The target was the DNA-binding transcriptional regulator YiaG from Rhodospirillales, which contains an XRE-type HTH domain.

Target sequence: MLHYTDCGLENIYLANGYQVMETPYGKAVSVENARELHQRIGCDLVNGMPHLSGRQFRFLRAVMDMTQAELARPFGNDVQTIARWEKLSRVPKLANQLIRQIYLEHVGEKPSYTETVERVLSLPAAKPRLQYRDAGAGLWQQDIVAA

Starting antibody Fv, numbered sequentially along each chain: VH: DVQLQESGPSLVKPSQTLSLTCSVTGDSITKDAWSWIRKFPGNRLEYMGYVDKHGGTYYNPSLKSRISITRDTSKNQYYLDLNSVTTEDTATYYCANGLFDYWGQGTLVTVSA VL: DIVLTQSPATLSVTPGNSVSLSCRASQSVYKDLHWYQQKSHESPRLLIKYVKTRESGIPSRFRGRGRGTRFRLSINSVETEDFGMYFCQQLYRTPNTFGGGTKLEIK

A model of the two together, with the target as the first chain:
């Protein structure tokens, strides 16, 4: 079990699919198919979290390979506003909704705005942690662990 | 080409342990994850669990304390043990790799007094 | 667990006609929906991965579509070798789950 913090989030855990190595500069972590893992985490954030933190907002932007300036354009905000949001414990309501739409479009989904809003409003309280498991060859799954 | 073949008893008595072997040829089992799946009468498929390329395991919670999956890298084999079986465990058992693109032929195991 | 509901349970078709098989998930599985064919006395065979990507050697008459919770497998101009069981599977969330299957049989 690894507490995976290299992605910039505090609540991500990996059951397998990683390797910890000792280096002259400290411990290093290698993750199987990290790009697929990050995309999976992003999908779970936009569809499973009733609210997004600034760290989660920054993570979604990073997964889309967008700069703060590039994201500012569709938001109609300046870069400094994006940067400030990424430091908040909870991003503004409209920013929360718009980044979900942008992210879902990025991964090839085409949800309606109304459907996305209704789904998010019906979400239960967020789980305290997200756990992932590599089912083989870097095929990452959301890992549901019984309490 | 990777090939998988299940082997083990075709008849097991209730309360006993069902033990199966999957023999893998064509590649080392250390390079992939290896799964067990079963198909009940009536065509219902159930994913049972796997052993990963580092020897770690995952088990379907429905089978919790009853299931064990192990491997022997020197024999290139992996194993299923299912404890305390009942007639509801009668099924065809398949081995497969982690991406499910290679499957064994399947072996029917009947649990009967 | 994510439940996959396949319909119809049985589908009778004359060779040469086209069919469409349904798979509905109890919650979104995004693109992690895969289709298998199982003929009598054979093991399951992966047909389509990630909703629409055909596995190597799978004929183009097999096509998948869908997103989220609703998925379909289409077979254009069914051939005699296509008869058998078809299963959908999700790999999004543990445990992996399969649909109940659709039996494709000759009319």
């Amino acid at each position: 079990m690894l507490h995976y913090t290299d992605c910039g989030l505090e609540n991500i855990y990996l059951a397998n699919g990683y390797q910890v190595m000792e280096t002259p500069y400290g411990k290093a972590v290698s993750v199987e198919n990290a790009r697929e893992l990050h995309q999976r985490i992003g999908c779970d954030l936009v569809n499973g979290m009733p609210h997004l933190s600034g760290r989660q907002f920054r993570f979604l932007r990073a997964v889309m390979d967008m700069t703060q300036a590039e994201l500012a354009r569709p938001f109609g905000n300046d870069v400094q506003t994006i940067a400030r949001w990424e430091k908040l414990s909870r991003v503004p309501k409209l920013a929360n909704q718009l980044i979900r739409q942008i992210y879902l479009e990025h991964v090839g989904e085409k949800p309606s705005y109304t459907e996305t809003v209704e789904r998010v409003l019906s979400l239960p309280a967020a789980k305290p942690r997200l756990q992932y498991r590599d089912a083989g060859a870097g095929l990452w799954q959301q890992d549901i662990v019984a309490a | 080409d990777v090939q998988l073949q299940e082997s083990g008893p075709s008849l097991v008595k209730p309360s006993q342990t069902l033990s199966l072997t999957c023999s893998v040829t064509g590649d080392s089992i250390t390079k992939d994850a290896w799964s067990w799946i079963r198909k009940f009468p009536g065509n219902r498929l159930e994913y049972m669990g796997y052993v990963d390329k580092h020897g770690g395991t995952y088990y379907n919670p429905s089978l919790k304390s009853r299931i064990s999956i192990t491997r022997d890298t020197s024999k290139n084999q992996y194993y299923l043990d299912l404890n305390s079986v009942t007639t509801e465990d009668t099924a065809t058992y398949y081995c497969a790799n982690g991406l499910f693109d290679y499957w064994g032929q399947g072996t029917l195991v009947t649990v009967s007094a | 667990d994510i439940v996959l509901t396949q319909s119809p349970a049985t589908l009778s078709v004359t060779p040469g006609n086209s069919v469409s098989l349904s798979c509905r998930a109890s919650q979104s599985v995004y693109k992690d929906l895969h289709w298998y064919q199982q003929k009598s006395h054979e093991s399951p065979r992966l047909l389509i991965k990630y909703v629409k990507t055909r596995e190597s050697g799978i004929p183009s008459r097999f096509r998948g579509r869908g997103r989220g919770t609703r998925f379909r497998l289409s077979i254009n101009s069914v051939e005699t070798e296509d008869f058998g069981m078809y299963f959908c599977q999700q790999l999004y969330r543990t445990p992996n789950t399969f649909g109940g299957g659709t039996k494709l049989e000759i009319k």

Every structure and outcome described here was a computed prediction, not a laboratory measurement.

The first variant changed heavy-chain tyrosine 58 to arginine and light-chain lysine 31 to valine. The tyrosine had rested against target Arg133, while the lysine only grazed target Val107 and Glu109. The pair seemed to hurt predicted binding severely. No reliable pose emerged. Repulsion between the two arginines was plausible, but neither substitution was tested alone.

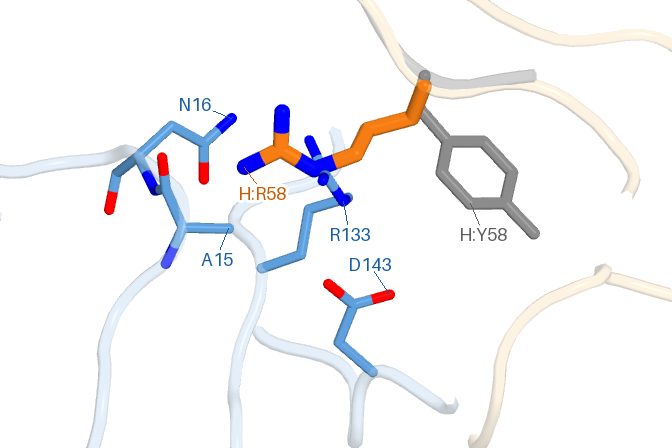
Heavy-chain tyrosine 58 (gray) to arginine (orange), overlaid on the earlier pose, with target Ala15, Asn16, Arg133 and Asp143 (blue). Here and below, any dashes link polar atoms that lie close in one sampled model; the text follows the consensus of the predictions, so the two can differ.

Next came light-chain threonine 94 to methionine, in CDR-L3. The threonine had touched target Gln141 and Asp143 and hydrogen-bonded to Asp143 and the backbones of Gln142 and Ile144. Predicted affinity declined from the running best. Methionine kept the Gln141 contact and the Gln142 backbone bond but lost the rest, probably because it lacked a hydroxyl.

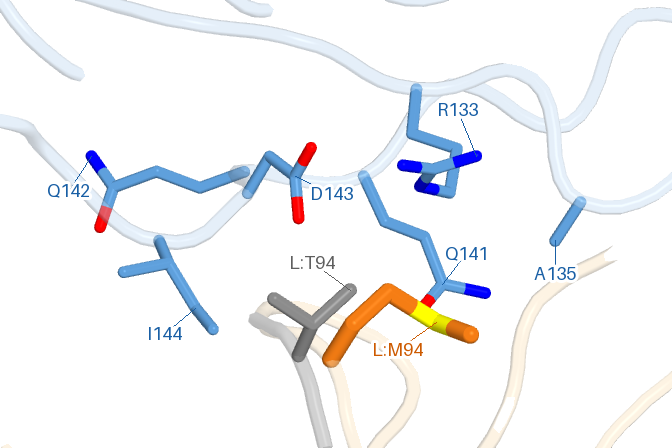
Light-chain threonine 94 to methionine, with target Gln141, Gln142, Asp143 and Ile144.

Heavy-chain threonine 57 to glutamine altered a CDR-H2 residue that only brushed target Arg133. With this substitution, the running best was matched as a predicted binder. Glutamine made the same marginal contact, suggesting that this side chain contributed little.

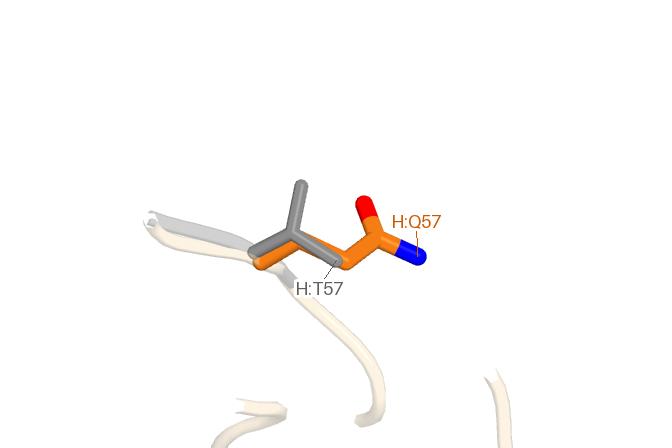
Heavy-chain threonine 57 to glutamine, with no target residue near enough to draw.

Light-chain threonine 94 to serine revisited the residue lying along target Gln141 to Ile144. This seemed to hurt predicted binding badly, and the complex could not be modelled with confidence. Serine retained a hydroxyl yet fared worse than methionine, so threonine's branched shape probably mattered alongside its hydrogen bonds.

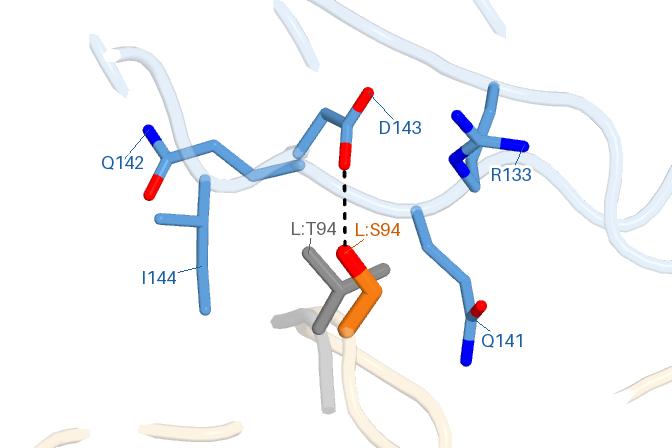
Light-chain threonine 94 to serine, with target Arg133 and Gln141 through Ile144.

The neighbouring substitution, light-chain arginine 93 to histidine, replaced a residue that lay against target Gln142 and Ile144 and hydrogen-bonded to Gln142. Computed affinity fell below that of the running best. Histidine touched both residues but lost the bond, perhaps for want of arginine's reach.

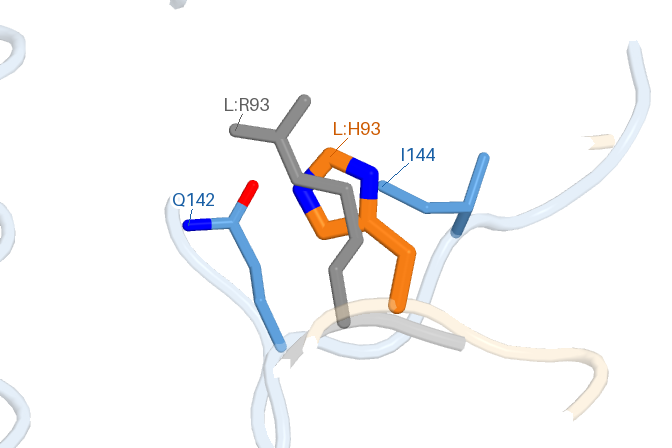
Light-chain arginine 93 to histidine, with target Gln142 and Ile144.

Still on the starting design, a variant changed heavy-chain glycine 56 to valine, at a CDR-H2 position without stable target contact. It was predicted to outperform the running best and took its place. Valine settled against target Asn16, and the backbone of heavy-chain Thr57 gained a hydrogen bond to target Arg133, although light-chain Tyr92 lost its packing with target Asp44. The added side chain probably filled unused space beside the loop.

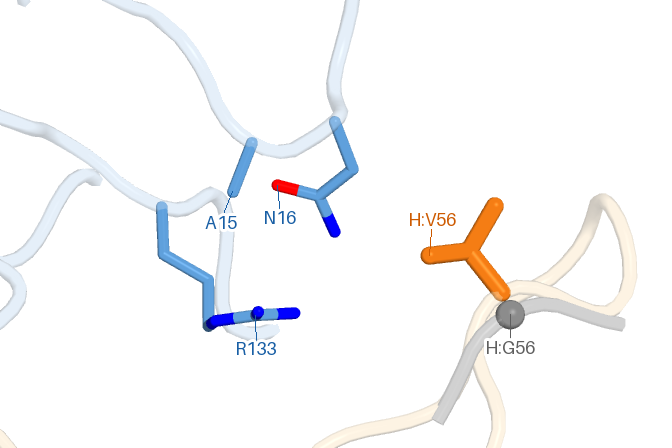
Heavy-chain glycine 56 to valine, with target Ala15, Asn16 and Arg133.

Heavy-chain lysine 53 to tyrosine was then paired with light-chain tyrosine 50 to valine. The lysine had formed a salt bridge with target Glu32, and the CDR-L2 tyrosine had leaned on target Leu139. Together they seemed to weaken modelled binding greatly. The new tyrosine merely skimmed target Asp134, Gly136 and Ala137, the valine found no lasting partner, and heavy-chain Tyr50 lost a hydrogen bond to target Asn16. Losing both a charge pair and a hydrophobic contact probably explained the drop, though their shares could not be separated.

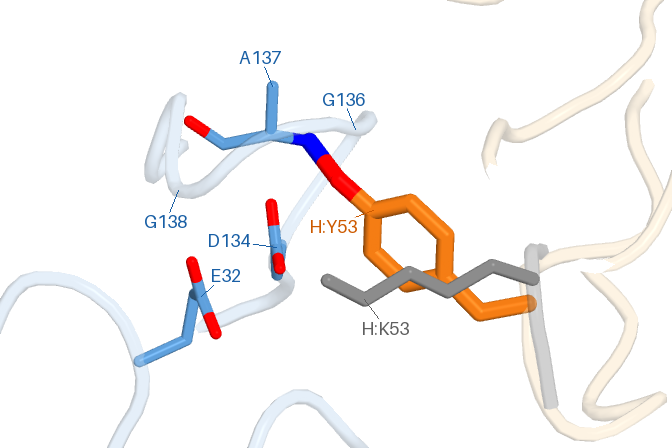
Heavy-chain lysine 53 to tyrosine, with target Glu32, Asp134, Gly136 and Ala137.

Heavy-chain valine 56 to leucine lengthened the side chain resting on target Asn16. Expected affinity declined from the running best. Leucine scarcely met Asn16, and two hydrogen bonds disappeared, from heavy-chain Tyr50 to target Asn16 and from the heavy-chain Thr57 backbone to target Arg133. The site appeared to suit valine's compact shape better than added bulk.

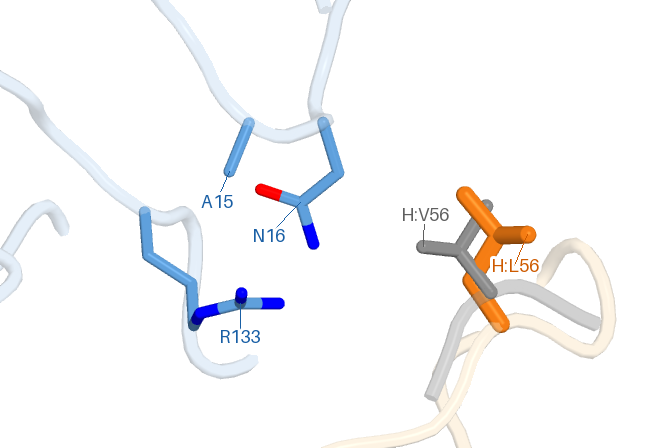
Heavy-chain valine 56 to leucine, with target Ala15, Asn16 and Arg133.

Heavy-chain tyrosine 58 to proline exchanged the CDR-H2 residue lying against target Arg133. It seemed very damaging to predicted binding, and no trustworthy pose was found. Proline may have distorted the backbone, but both variants at this position had removed the aromatic ring, hinting that its contact with the arginine mattered.

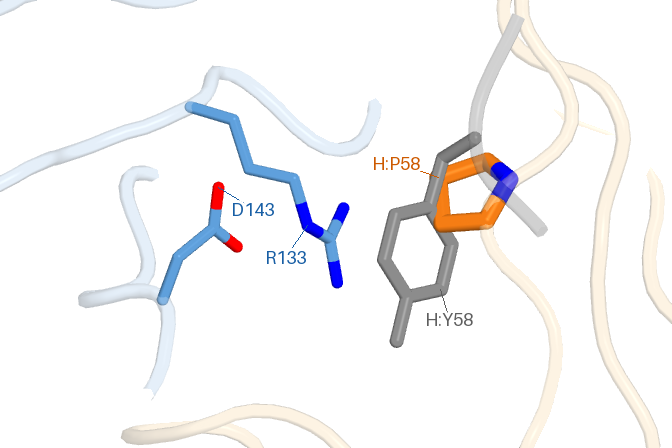
Heavy-chain tyrosine 58 to proline, with target Arg133 and Asp143.

In CDR-L1, light-chain aspartate 32 to isoleucine replaced the salt-bridge partner of target Arg40. Predicted affinity improved over the running best, and the substitution was carried forward. Isoleucine nestled against Arg40, and light-chain Arg67 gained a hydrogen bond to the backbone of target Gly108, while light-chain Asn96 lost one to target Gln141. Arginine's hydrocarbon stem offers a surface for nonpolar contact, which may have been worth more than a salt bridge that required stripping water from aspartate.

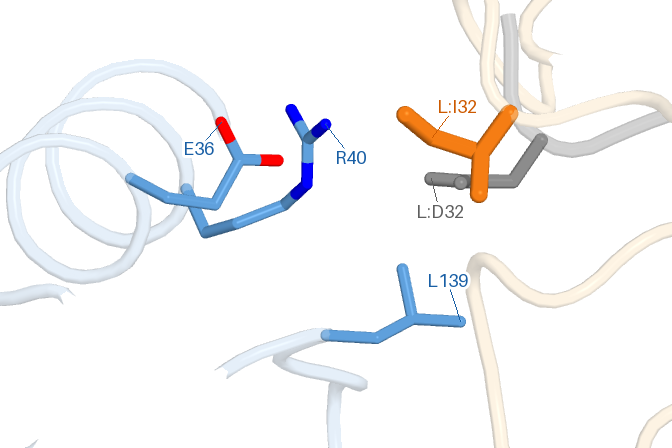
Light-chain aspartate 32 to isoleucine, with target Glu36, Arg40 and Leu139.

Another variant combined heavy-chain valine 56 to phenylalanine with light-chain tyrosine 50 to arginine. The old residues had touched target Asn16 and Leu139, respectively. The running best remained the better predicted binder. Phenylalanine made no consistent contact, while arginine formed a salt bridge with target Glu36 but sat near the like charge of target Arg40. Lost packing at either site, or that repulsion, could have outweighed the new bridge.

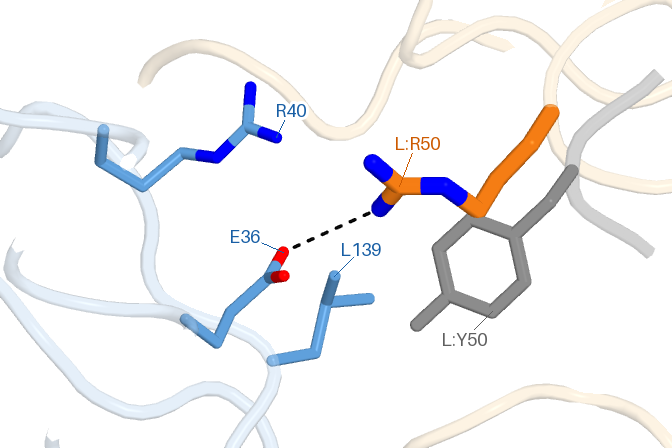
Light-chain tyrosine 50 to arginine, with target Glu36, Arg40 and Leu139.

Heavy-chain alanine 33 to lysine changed a CDR-H1 residue in faint contact with target Ala135 and Gly136. It seemed to harm computed binding severely. With no dependable pose, the cause stayed uncertain, though a long, charged side chain may have lacked room so near the target's backbone.

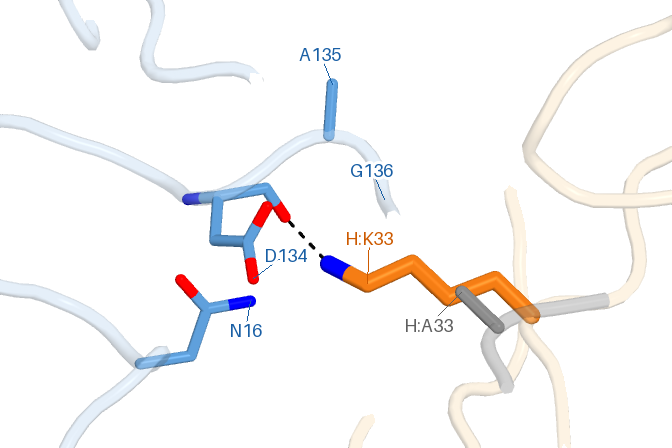
Heavy-chain alanine 33 to lysine, with target Asn16, Asp134, Ala135 and Gly136.

Heavy-chain threonine 57 to valine altered a residue whose backbone by then hydrogen-bonded to target Arg133. Predicted affinity showed no real departure from the running best, and threonine stayed. Valine preserved the bond, and light-chain Tyr92 gained packing against target Gln142. As with glutamine, the side chain appeared unimportant, as expected of a contact made through the backbone.

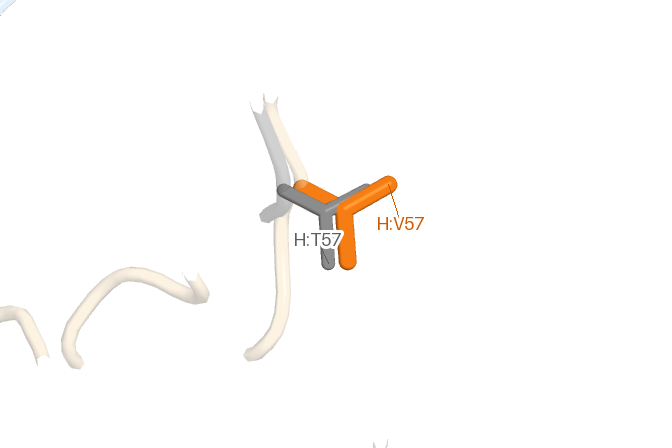
Heavy-chain threonine 57 to valine, with no target residue near enough to draw.

Heavy-chain tyrosine 50 to threonine came together with light-chain tyrosine 92 to arginine. The heavy-chain tyrosine had touched target Arg133 and Ala135 and hydrogen-bonded to target Asn16 and the Asp134 backbone. The light-chain tyrosine had rested on target Arg40 and bonded to target Asp44 and the Gln142 backbone. The variant was predicted to outperform the running best, and both substitutions were kept.

Arginine formed a salt bridge with target Asp44 and retained the backbone bond, whereas threonine had no persistent contact. Light-chain Tyr30 traded its hydrogen bond to target Asn47 for bonds to Asp44, and heavy-chain Leu99 reached target Gly136. The bonds from heavy-chain Thr57 to target Arg133 and from light-chain Arg67 to target Gly108 were lost. Stronger polar pairing around Asp44 may have outweighed the losses, but neither substitution could be credited alone.

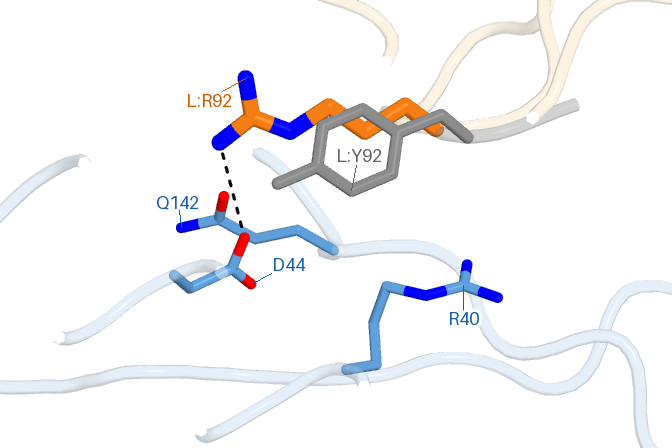
Light-chain tyrosine 92 to arginine, with target Arg40, Asp44 and Gln142.

Light-chain arginine 93 to tyrosine returned to the residue that bonded to target Gln142 and touched both Gln142 and Ile144. The running best was still the stronger predicted binder. Like histidine, tyrosine kept the packing without the hydrogen bond, again suggesting that the bond mattered. Light-chain Tyr30 also switched its hydrogen bonding from target Asp44 back to Asn47.

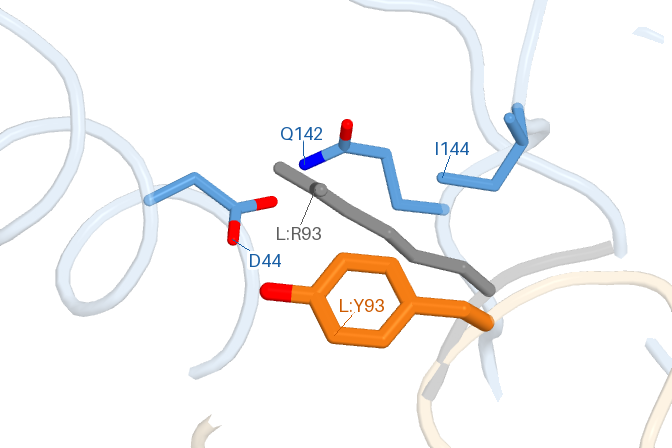
Light-chain arginine 93 to tyrosine, with target Asp44, Gln142 and Ile144.

The best design overall carried heavy-chain Thr50 and Val56 with light-chain Ile32 and Arg92. Its interface was modelled with confidence, and it was predicted to bind far better than the start.

Final sequence: VH: DVQLQESGPSLVKPSQTLSLTCSVTGDSITKDAWSWIRKFPGNRLEYMGTVDKHGVTYYNPSLKSRISITRDTSKNQYYLDLNSVTTEDTATYYCANGLFDYWGQGTLVTVSA VL: DIVLTQSPATLSVTPGNSVSLSCRASQSVYKILHWYQQKSHESPRLLIKYVKTRESGIPSRFRGRGRGTRFRLSINSVETEDFGMYFCQQLRRTPNTFGGGTKLEIK

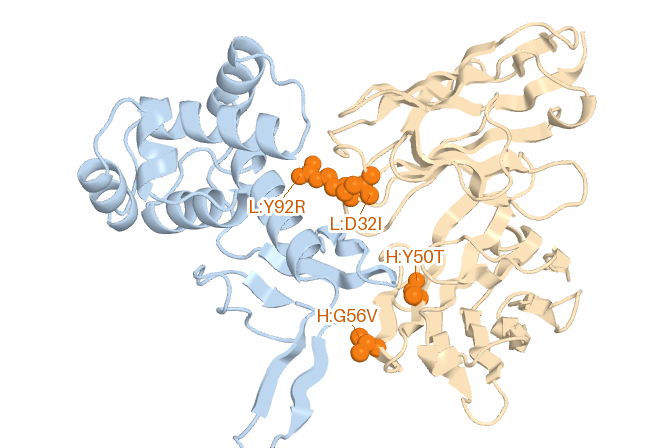
The final complex, with the target pale blue, the binder pale orange and the side chains that differ from the start as orange spheres.

The predictions favored a binder whose CDR-L3 ran along target Gln141 to Ile144, held by backbone hydrogen bonds, with a long hydrogen-bond donor at light-chain Arg93 and a branched, hydroxyl-bearing side chain at light-chain Thr94. Against the target's helix, they favored nonpolar light-chain Ile32 on target Arg40. Target Asp44 was met by light-chain Tyr30 and positively charged Arg92, the latter tested only alongside heavy-chain Thr50.

Elsewhere, the preferred design placed compact heavy-chain Val56 and polar Asp52 at target Asn16, aromatic heavy-chain Tyr58 on target Arg133, and positive heavy-chain Lys53 opposite target Glu32. Heavy-chain Leu99 and light-chain Tyr50 gave target Leu139 hydrophobic cover, while heavy-chain position 57 tolerated both replacements tried. The predictions disfavored side chains larger than valine at heavy-chain 56, lysine at heavy-chain 33, proline at heavy-chain 58, rings at light-chain 93, and serine or methionine at light-chain 94. On the evidence of paired substitutions only, they also argued against giving up heavy-chain Lys53 or light-chain Tyr50.